Biochemist: The target is a bacterial plasmid maintenance system killer protein: MLVEFRSKKLEKCYREAKAASRAFGDVIGKKYIQRINIIKQTRNLDELQSLPGLRCHPLSGDRKGQYAVNLNGFYRLIFSLKDDVLEIVLIEEVSKHYGD

The starting design is a 79-residue minibinder: SLSPDLRRLGLLLFLYAQHFFEHGMSDAEADAGLRRYAEKAVPDERDRATVFALIGPILRAVRAGASEEEMQRYLRSVQ

What is the site like?

Structural biologist: The target's helices contribute Lys31, Gln34, Arg35, Asn37, Ile38, Gln41, Glu47 and Ser50, and its loops add Thr42, Arg43, Leu51, Pro52, Gly53 and Leu54. Every structure and every verdict on binding here is computed, not measured. Each step makes one change to the baseline, the best binder so far, and only improvements carry forward.

Biochemist: Is binding lost with Leu15 to Met, in the binder's first helix?

Structural biologist: Yes, predicted binding declines. Methionine is also hydrophobic, though longer and more flexible. Neither version settles reliably on the target, so contacts cannot explain the result.

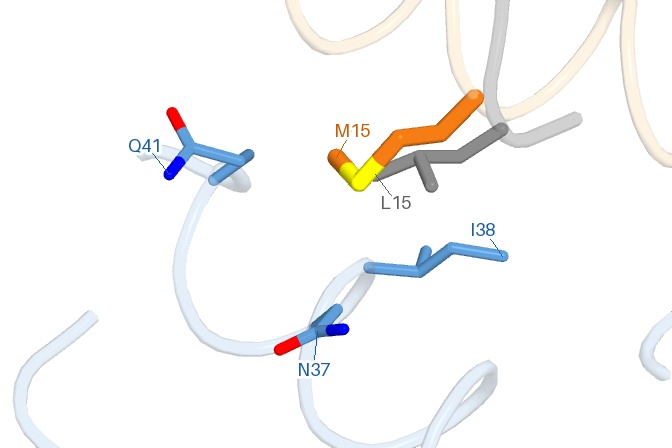
Binder Leu15 to Met, with the old side chain gray, the new one orange, and target Asn37, Ile38 and Gln41 blue. Throughout, dashed lines are the polar contacts of just the one model drawn; the text counts only contacts that most of the models share.

Biochemist: Would you expect Leu11 to Ala, in the same helix, to help?

Structural biologist: No, modelled engagement seems unaffected. Both poses are uncertain, but a smaller nonpolar side chain appears tolerable here.

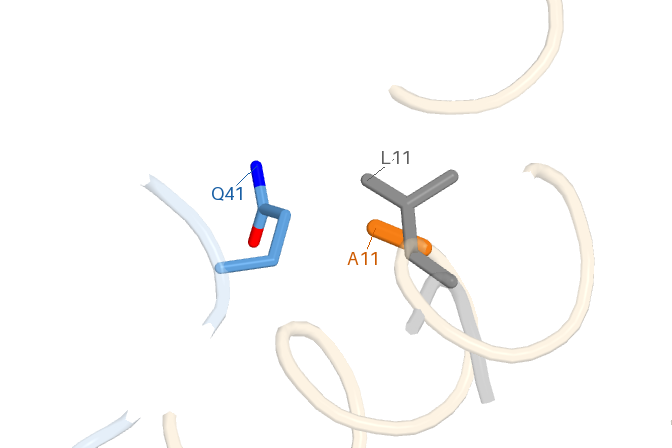
Binder Leu11 to Ala, with target Gln41.

Biochemist: Does binding survive Glu68 to Thr, in the fourth helix?

Structural biologist: Yes, the prediction is about the same. The change removes a negative charge, and the threonine finds no consistent partner on the target.

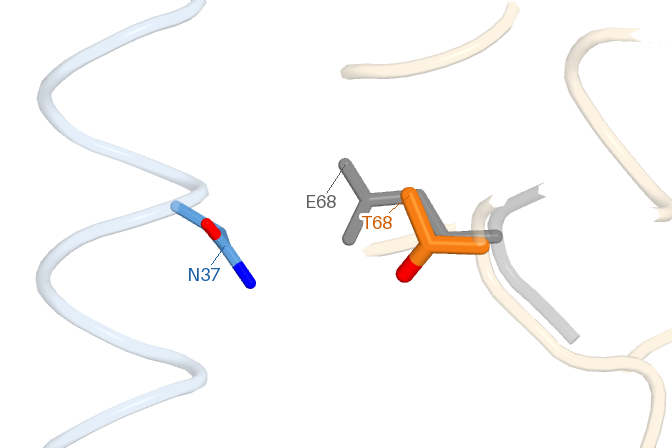
Binder Glu68 to Thr, with target Asn37.

Biochemist: Gain, loss or no change from Lys40 to Asn, in the second helix?

Structural biologist: Essentially no predicted change. A short neutral amide replaces a long positive side chain, and the binder's placement remains unsettled.

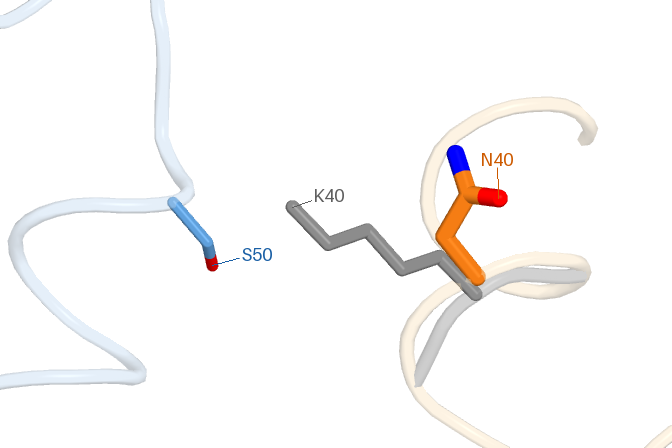
Binder Lys40 to Asn, with target Ser50.

Biochemist: Would Leu12 to Tyr, in the first helix, be a gain or a loss?

Structural biologist: A predicted loss. The bulky ring may be harder to accommodate, but without a trustworthy pose that is a guess.

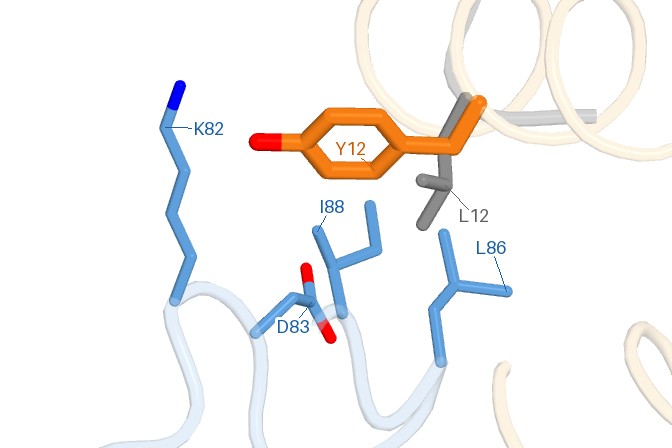
Binder Leu12 to Tyr, with the old binder overlaid on the new pose, beside target Lys82, Asp83, Leu86 and Ile88.

Biochemist: Is binding lost with Pro43 to Ser, in a binder loop?

Structural biologist: No, it is predicted to hold. Serine allows the backbone more freedom, but there are no dependable contacts to compare.

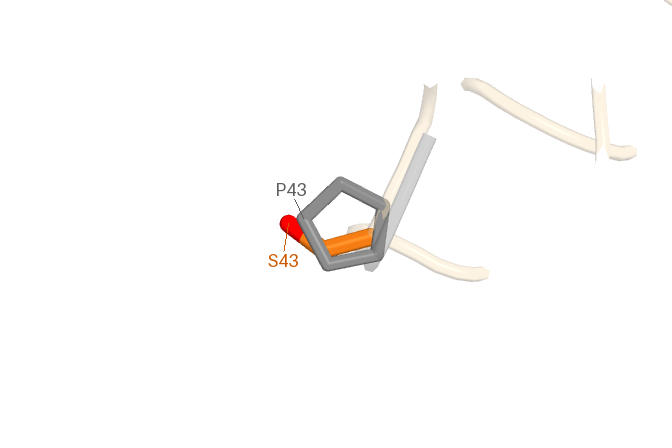
Binder Pro43 to Ser, with no target residue close enough to draw.

Biochemist: Should Leu11 to Glu help the binder engage?

Structural biologist: No, it is expected to hinder engagement. Since alanine is tolerated, the trouble may be charge or polarity, though the poses are too uncertain to say.

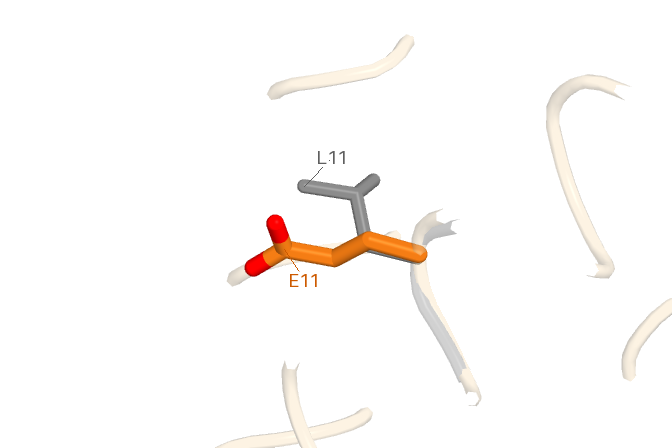
Binder Leu11 to Glu, with the old binder overlaid on the new pose and no target residue nearby.

Biochemist: Does binding survive His19 to Lys, further along the first helix, intact?

Structural biologist: No, it weakens in the prediction. A flexible positive chain replaces a compact ring, but neither version docks clearly enough to show why that hurts.

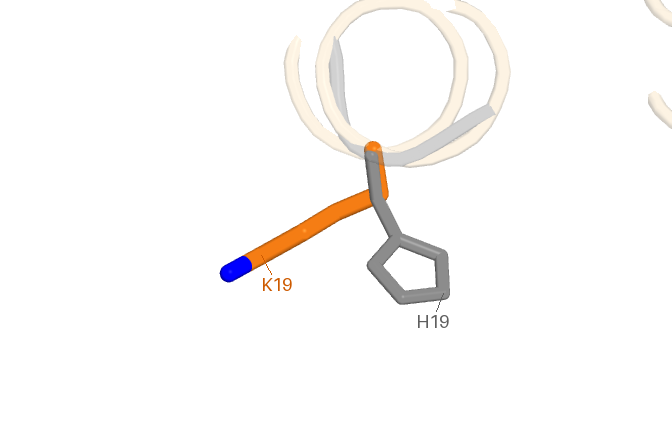
Binder His19 to Lys, with the old binder overlaid on the new pose and no target residue in range.

Biochemist: Gain, loss or no change from Leu11 to Ser?

Structural biologist: A computed loss, again without reliable contacts. Serine is little more than alanine with a hydroxyl, so I infer that polarity matters more than size here.

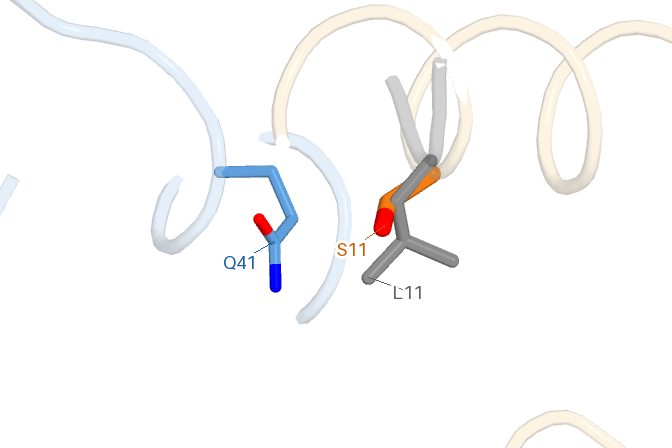
Binder Leu11 to Ser, with target Gln41.

Biochemist: Would Leu15 to Gln be a gain or a loss?

Structural biologist: A predicted loss, so the starting design remains the baseline. The pose is unresolved, but with methionine also worse, leucine's shape may matter alongside its hydrophobicity.

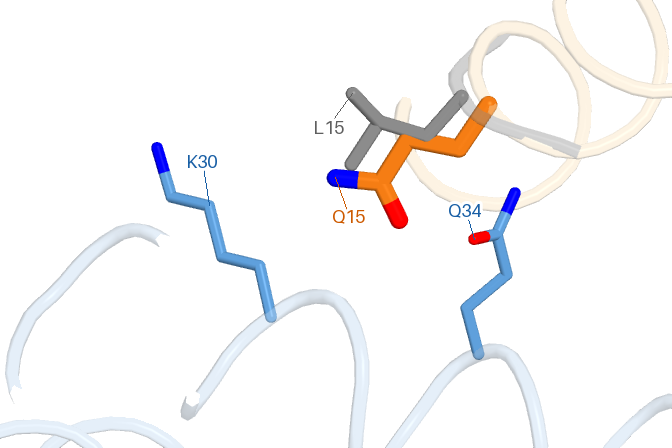
Binder Leu15 to Gln, with the old binder overlaid on the new pose, beside target Lys30 and Gln34.

Biochemist: Is binding lost with Glu68 to Leu?

Structural biologist: No, predicted binding improves, and this becomes the baseline. Where the glutamate version has no clear placement, binder Leu68 rests against target Asn37. Threonine also removes the charge without helping, so the benefit probably comes from leucine's larger nonpolar surface.

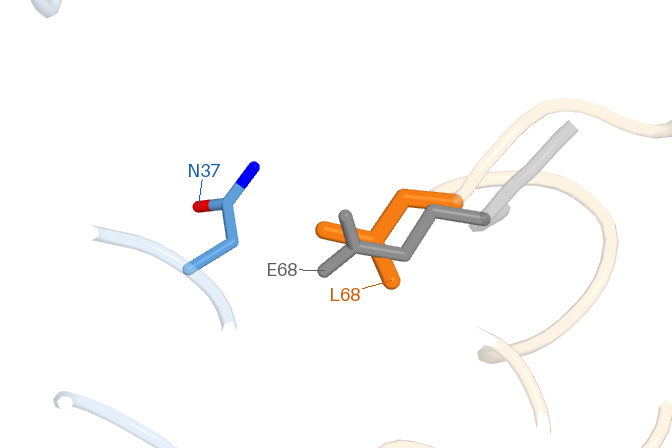
Binder Glu68 to Leu, with target Asn37.

Biochemist: Would you expect Tyr16 to Leu, in the first helix, to help?

Structural biologist: Yes, the predicted gain is large, and the change is kept. The tyrosine lies against target Leu51 and Pro52 and hydrogen-bonds to that proline's backbone. Leucine retains only the Leu51 contact, but now binder Leu12 also meets target Leu51, and binder Phe20 meets target Pro52. The smaller side chain seems to let its neighbours close around this hydrophobic loop, outweighing the lost hydrogen bond.

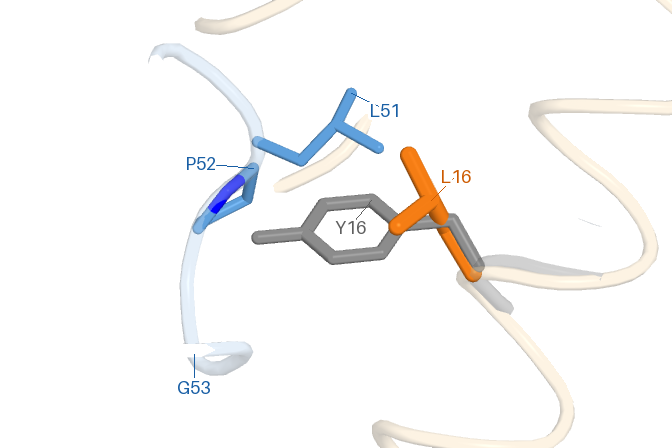
Binder Tyr16 to Leu, with target Leu51, Pro52 and Gly53.

Biochemist: Does binding survive His19 to Thr intact?

Structural biologist: Yes, and it is predicted to improve, so Thr19 joins the baseline. The histidine touches target Gly53 and Leu54 and hydrogen-bonds to the glycine's backbone. Threonine instead hydrogen-bonds to target Gln34, while binder Glu22 gains a salt bridge with target Arg35. A short polar side chain may seat this end of the binder better against the target's helix, which would also fit the long lysine faring poorly.

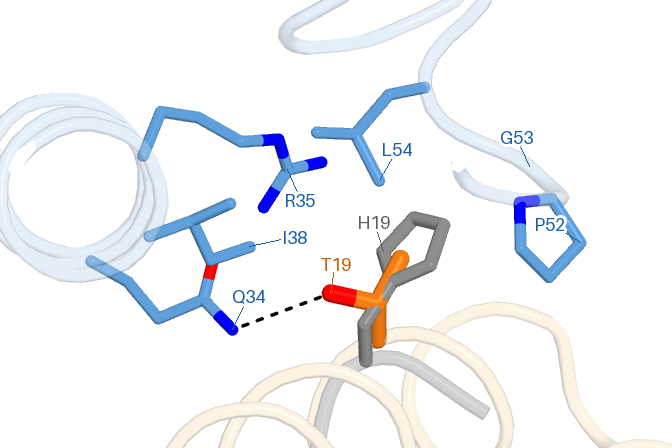
Binder His19 to Thr, with target Gln34, Arg35, Gly53 and Leu54 among the residues drawn.

Biochemist: Gain, loss or no change from Arg8 to Tyr, early in the first helix?

Structural biologist: A large predicted loss. The arginine forms a salt bridge with target Glu47, hydrogen-bonds to the backbone of target Gln41, and lies along that residue and target Arg43, despite the like charge. Tyrosine keeps the packing and hydrogen bonding and adds contact with target Thr42, while binder Leu15 reaches target Gln41. But the salt bridge is gone, and the extra contacts apparently cannot replace it.

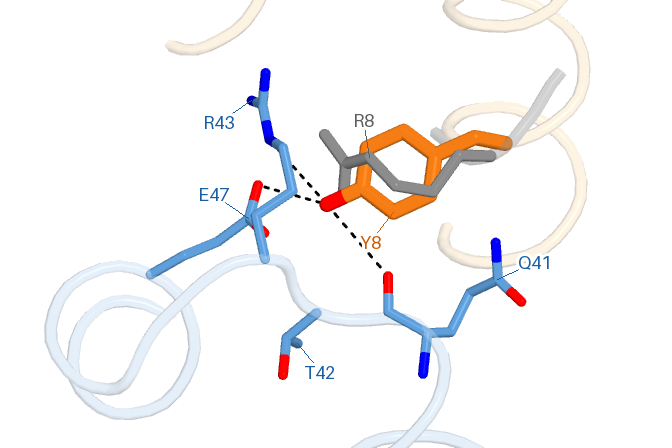
Binder Arg8 to Tyr, with target Gln41, Thr42, Arg43 and Glu47.

Biochemist: Would Tyr37 to Glu, in the binder's second helix, be a gain or a loss?

Structural biologist: Neither, by prediction, so the tyrosine stays. Its ring touches target Leu51 and Pro52, whereas glutamate touches only Pro52. Binder Lys40 gains a hydrogen bond to the backbone of target Ser50, and binder Gln18 loses one to target Gln34. These shifts may roughly cancel.

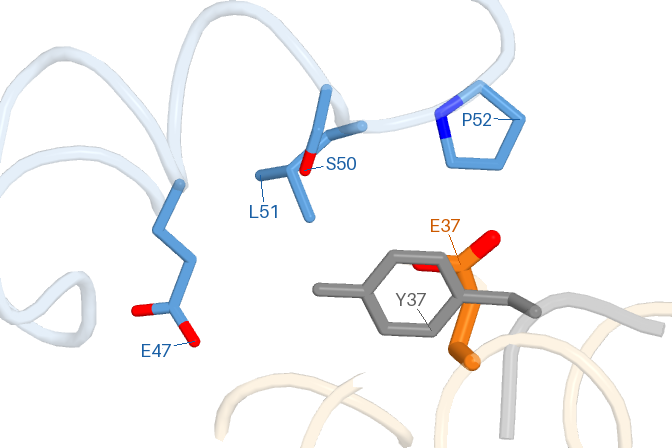
Binder Tyr37 to Glu, with target Glu47, Ser50, Leu51 and Pro52.

Biochemist: Is binding lost with Asp5 to Glu, near the start of the first helix?

Structural biologist: No, modelled binding is preserved, and the baseline keeps aspartate. Either acid forms a salt bridge with target Arg43, whose flexibility probably accommodates the difference in length.

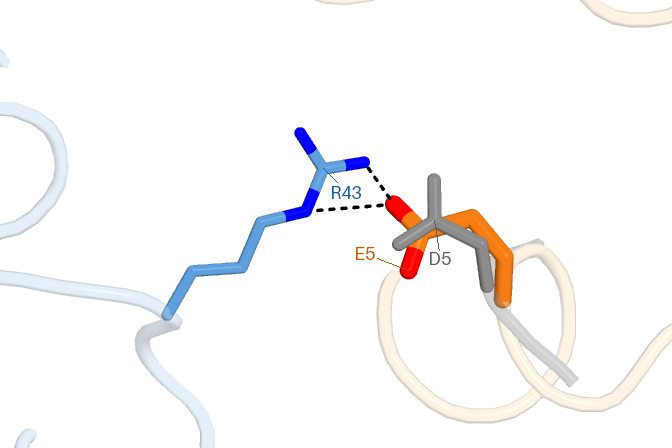
Binder Asp5 to Glu, with target Arg43.

Biochemist: Would you expect Leu15 to Ser to help?

Structural biologist: No, it is predicted to hinder engagement severely. The leucine sits against target Asn37 and Ile38, and its backbone hydrogen-bonds to target Gln34. Serine keeps that bond and the Ile38 contact but loses Asn37, hydrogen-bonding instead to target Gln41. Binder Tyr37 also gains a hydrogen bond to target Glu47, while binder Gln18 loses its bond to target Gln34. The new polar contacts seem a poor trade for leucine's packing.

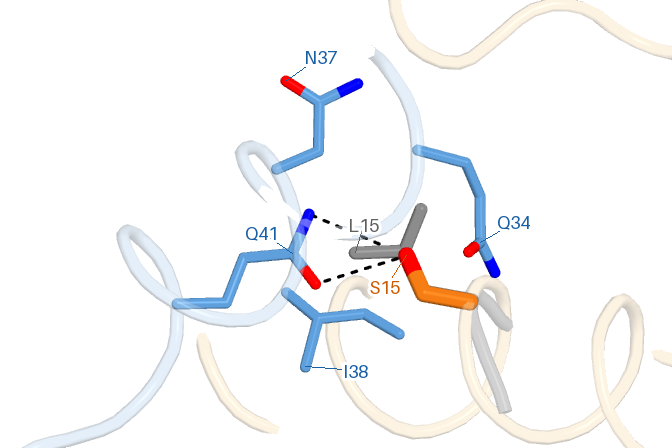
Binder Leu15 to Ser, with target Gln34, Asn37, Ile38 and Gln41.

Biochemist: Does binding survive Leu15 to Ala intact?

Structural biologist: No, predicted binding weakens sharply. Alanine keeps the backbone bond to target Gln34 and touches target Ile38, which binder Leu12 now also reaches, but the contact with target Asn37 disappears. Because alanine adds no polar group, missing bulk is the likely cause.

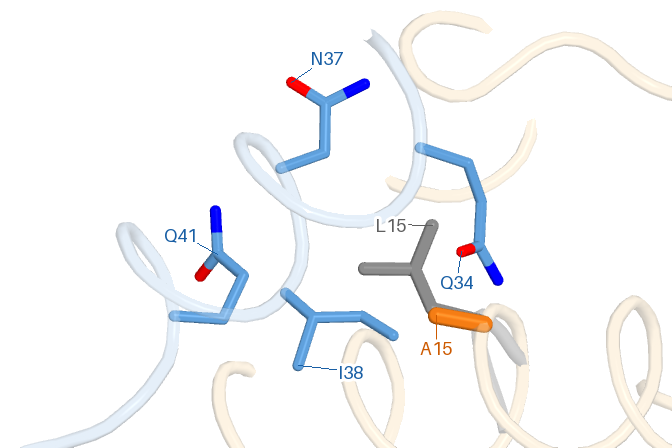
Binder Leu15 to Ala, with target Gln34, Asn37, Ile38 and Gln41.

Biochemist: Gain, loss or no change from Arg8 to Glu?

Structural biologist: A large computed loss. Arginine's packing and its salt bridge with target Glu47 vanish, and the glutamate makes only a hydrogen bond from its own backbone to target Gln41. It forms no pair with target Arg43. Binder Leu15 now touches target Gln41 and binder Tyr37 hydrogen-bonds to target Glu47, without making up the difference. Together with the tyrosine result, this suggests the position needs a long, positive side chain.

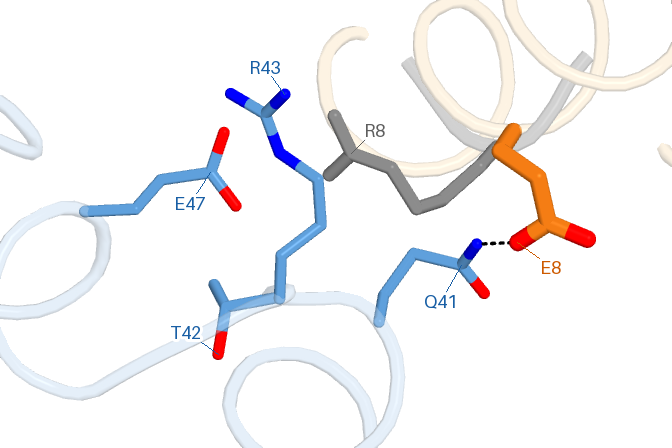
Binder Arg8 to Glu, with target Gln41, Thr42, Arg43 and Glu47.

Biochemist: Which design ranks best overall?

Structural biologist: The one carrying Glu68 to Leu, Tyr16 to Leu and His19 to Thr. It is predicted to bind far better than the start, with a confidently modelled interface. Its sequence is: SLSPDLRRLGLLLFLLAQTFFEHGMSDAEADAGLRRYAEKAVPDERDRATVFALIGPILRAVRAGASLEEMQRYLRSVQ

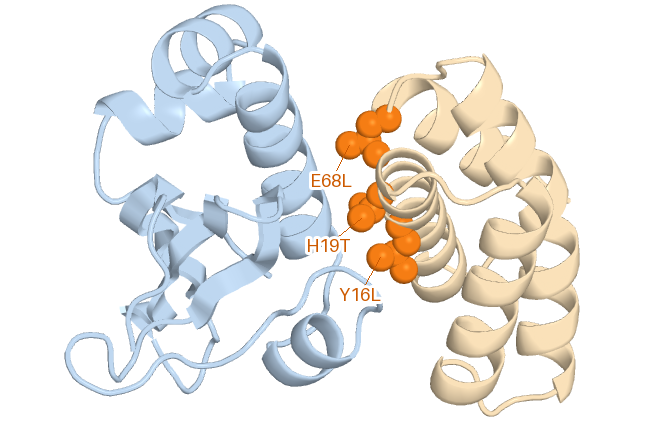
The final complex, with the target pale blue, the binder pale orange, and side chains that differ from the start as orange spheres.

Biochemist: So what does this target want from a binder?

Structural biologist: The predictions favor one main helix with a hydrophobic middle and polar ends. In the middle, binder Leu15 covers target Asn37 and Ile38, and binder Leu11 and Leu12 meet target Gln41. Binder Leu12, Leu16 and Phe20 gather around target Leu51 and Pro52. From the other helices, binder Leu68 adds useful packing against target Asn37, while binder Tyr37 appears replaceable.

At one end, they favor binder Arg8 paired with target Glu47, and either acid at binder position 5 facing target Arg43. At the other, they favor a small polar Thr19, which joins binder Gln18 in bonding to target Gln34, with binder Glu22 paired to target Arg35.

In the binder, they argue most strongly against shrinking Leu15, giving up Arg8 or placing tyrosine at 16, and they prefer threonine to histidine at 19. They also disfavor methionine or glutamine at 15, polar residues at 11, tyrosine at 12 and lysine at 19, though those comparisons rest on uncertain poses.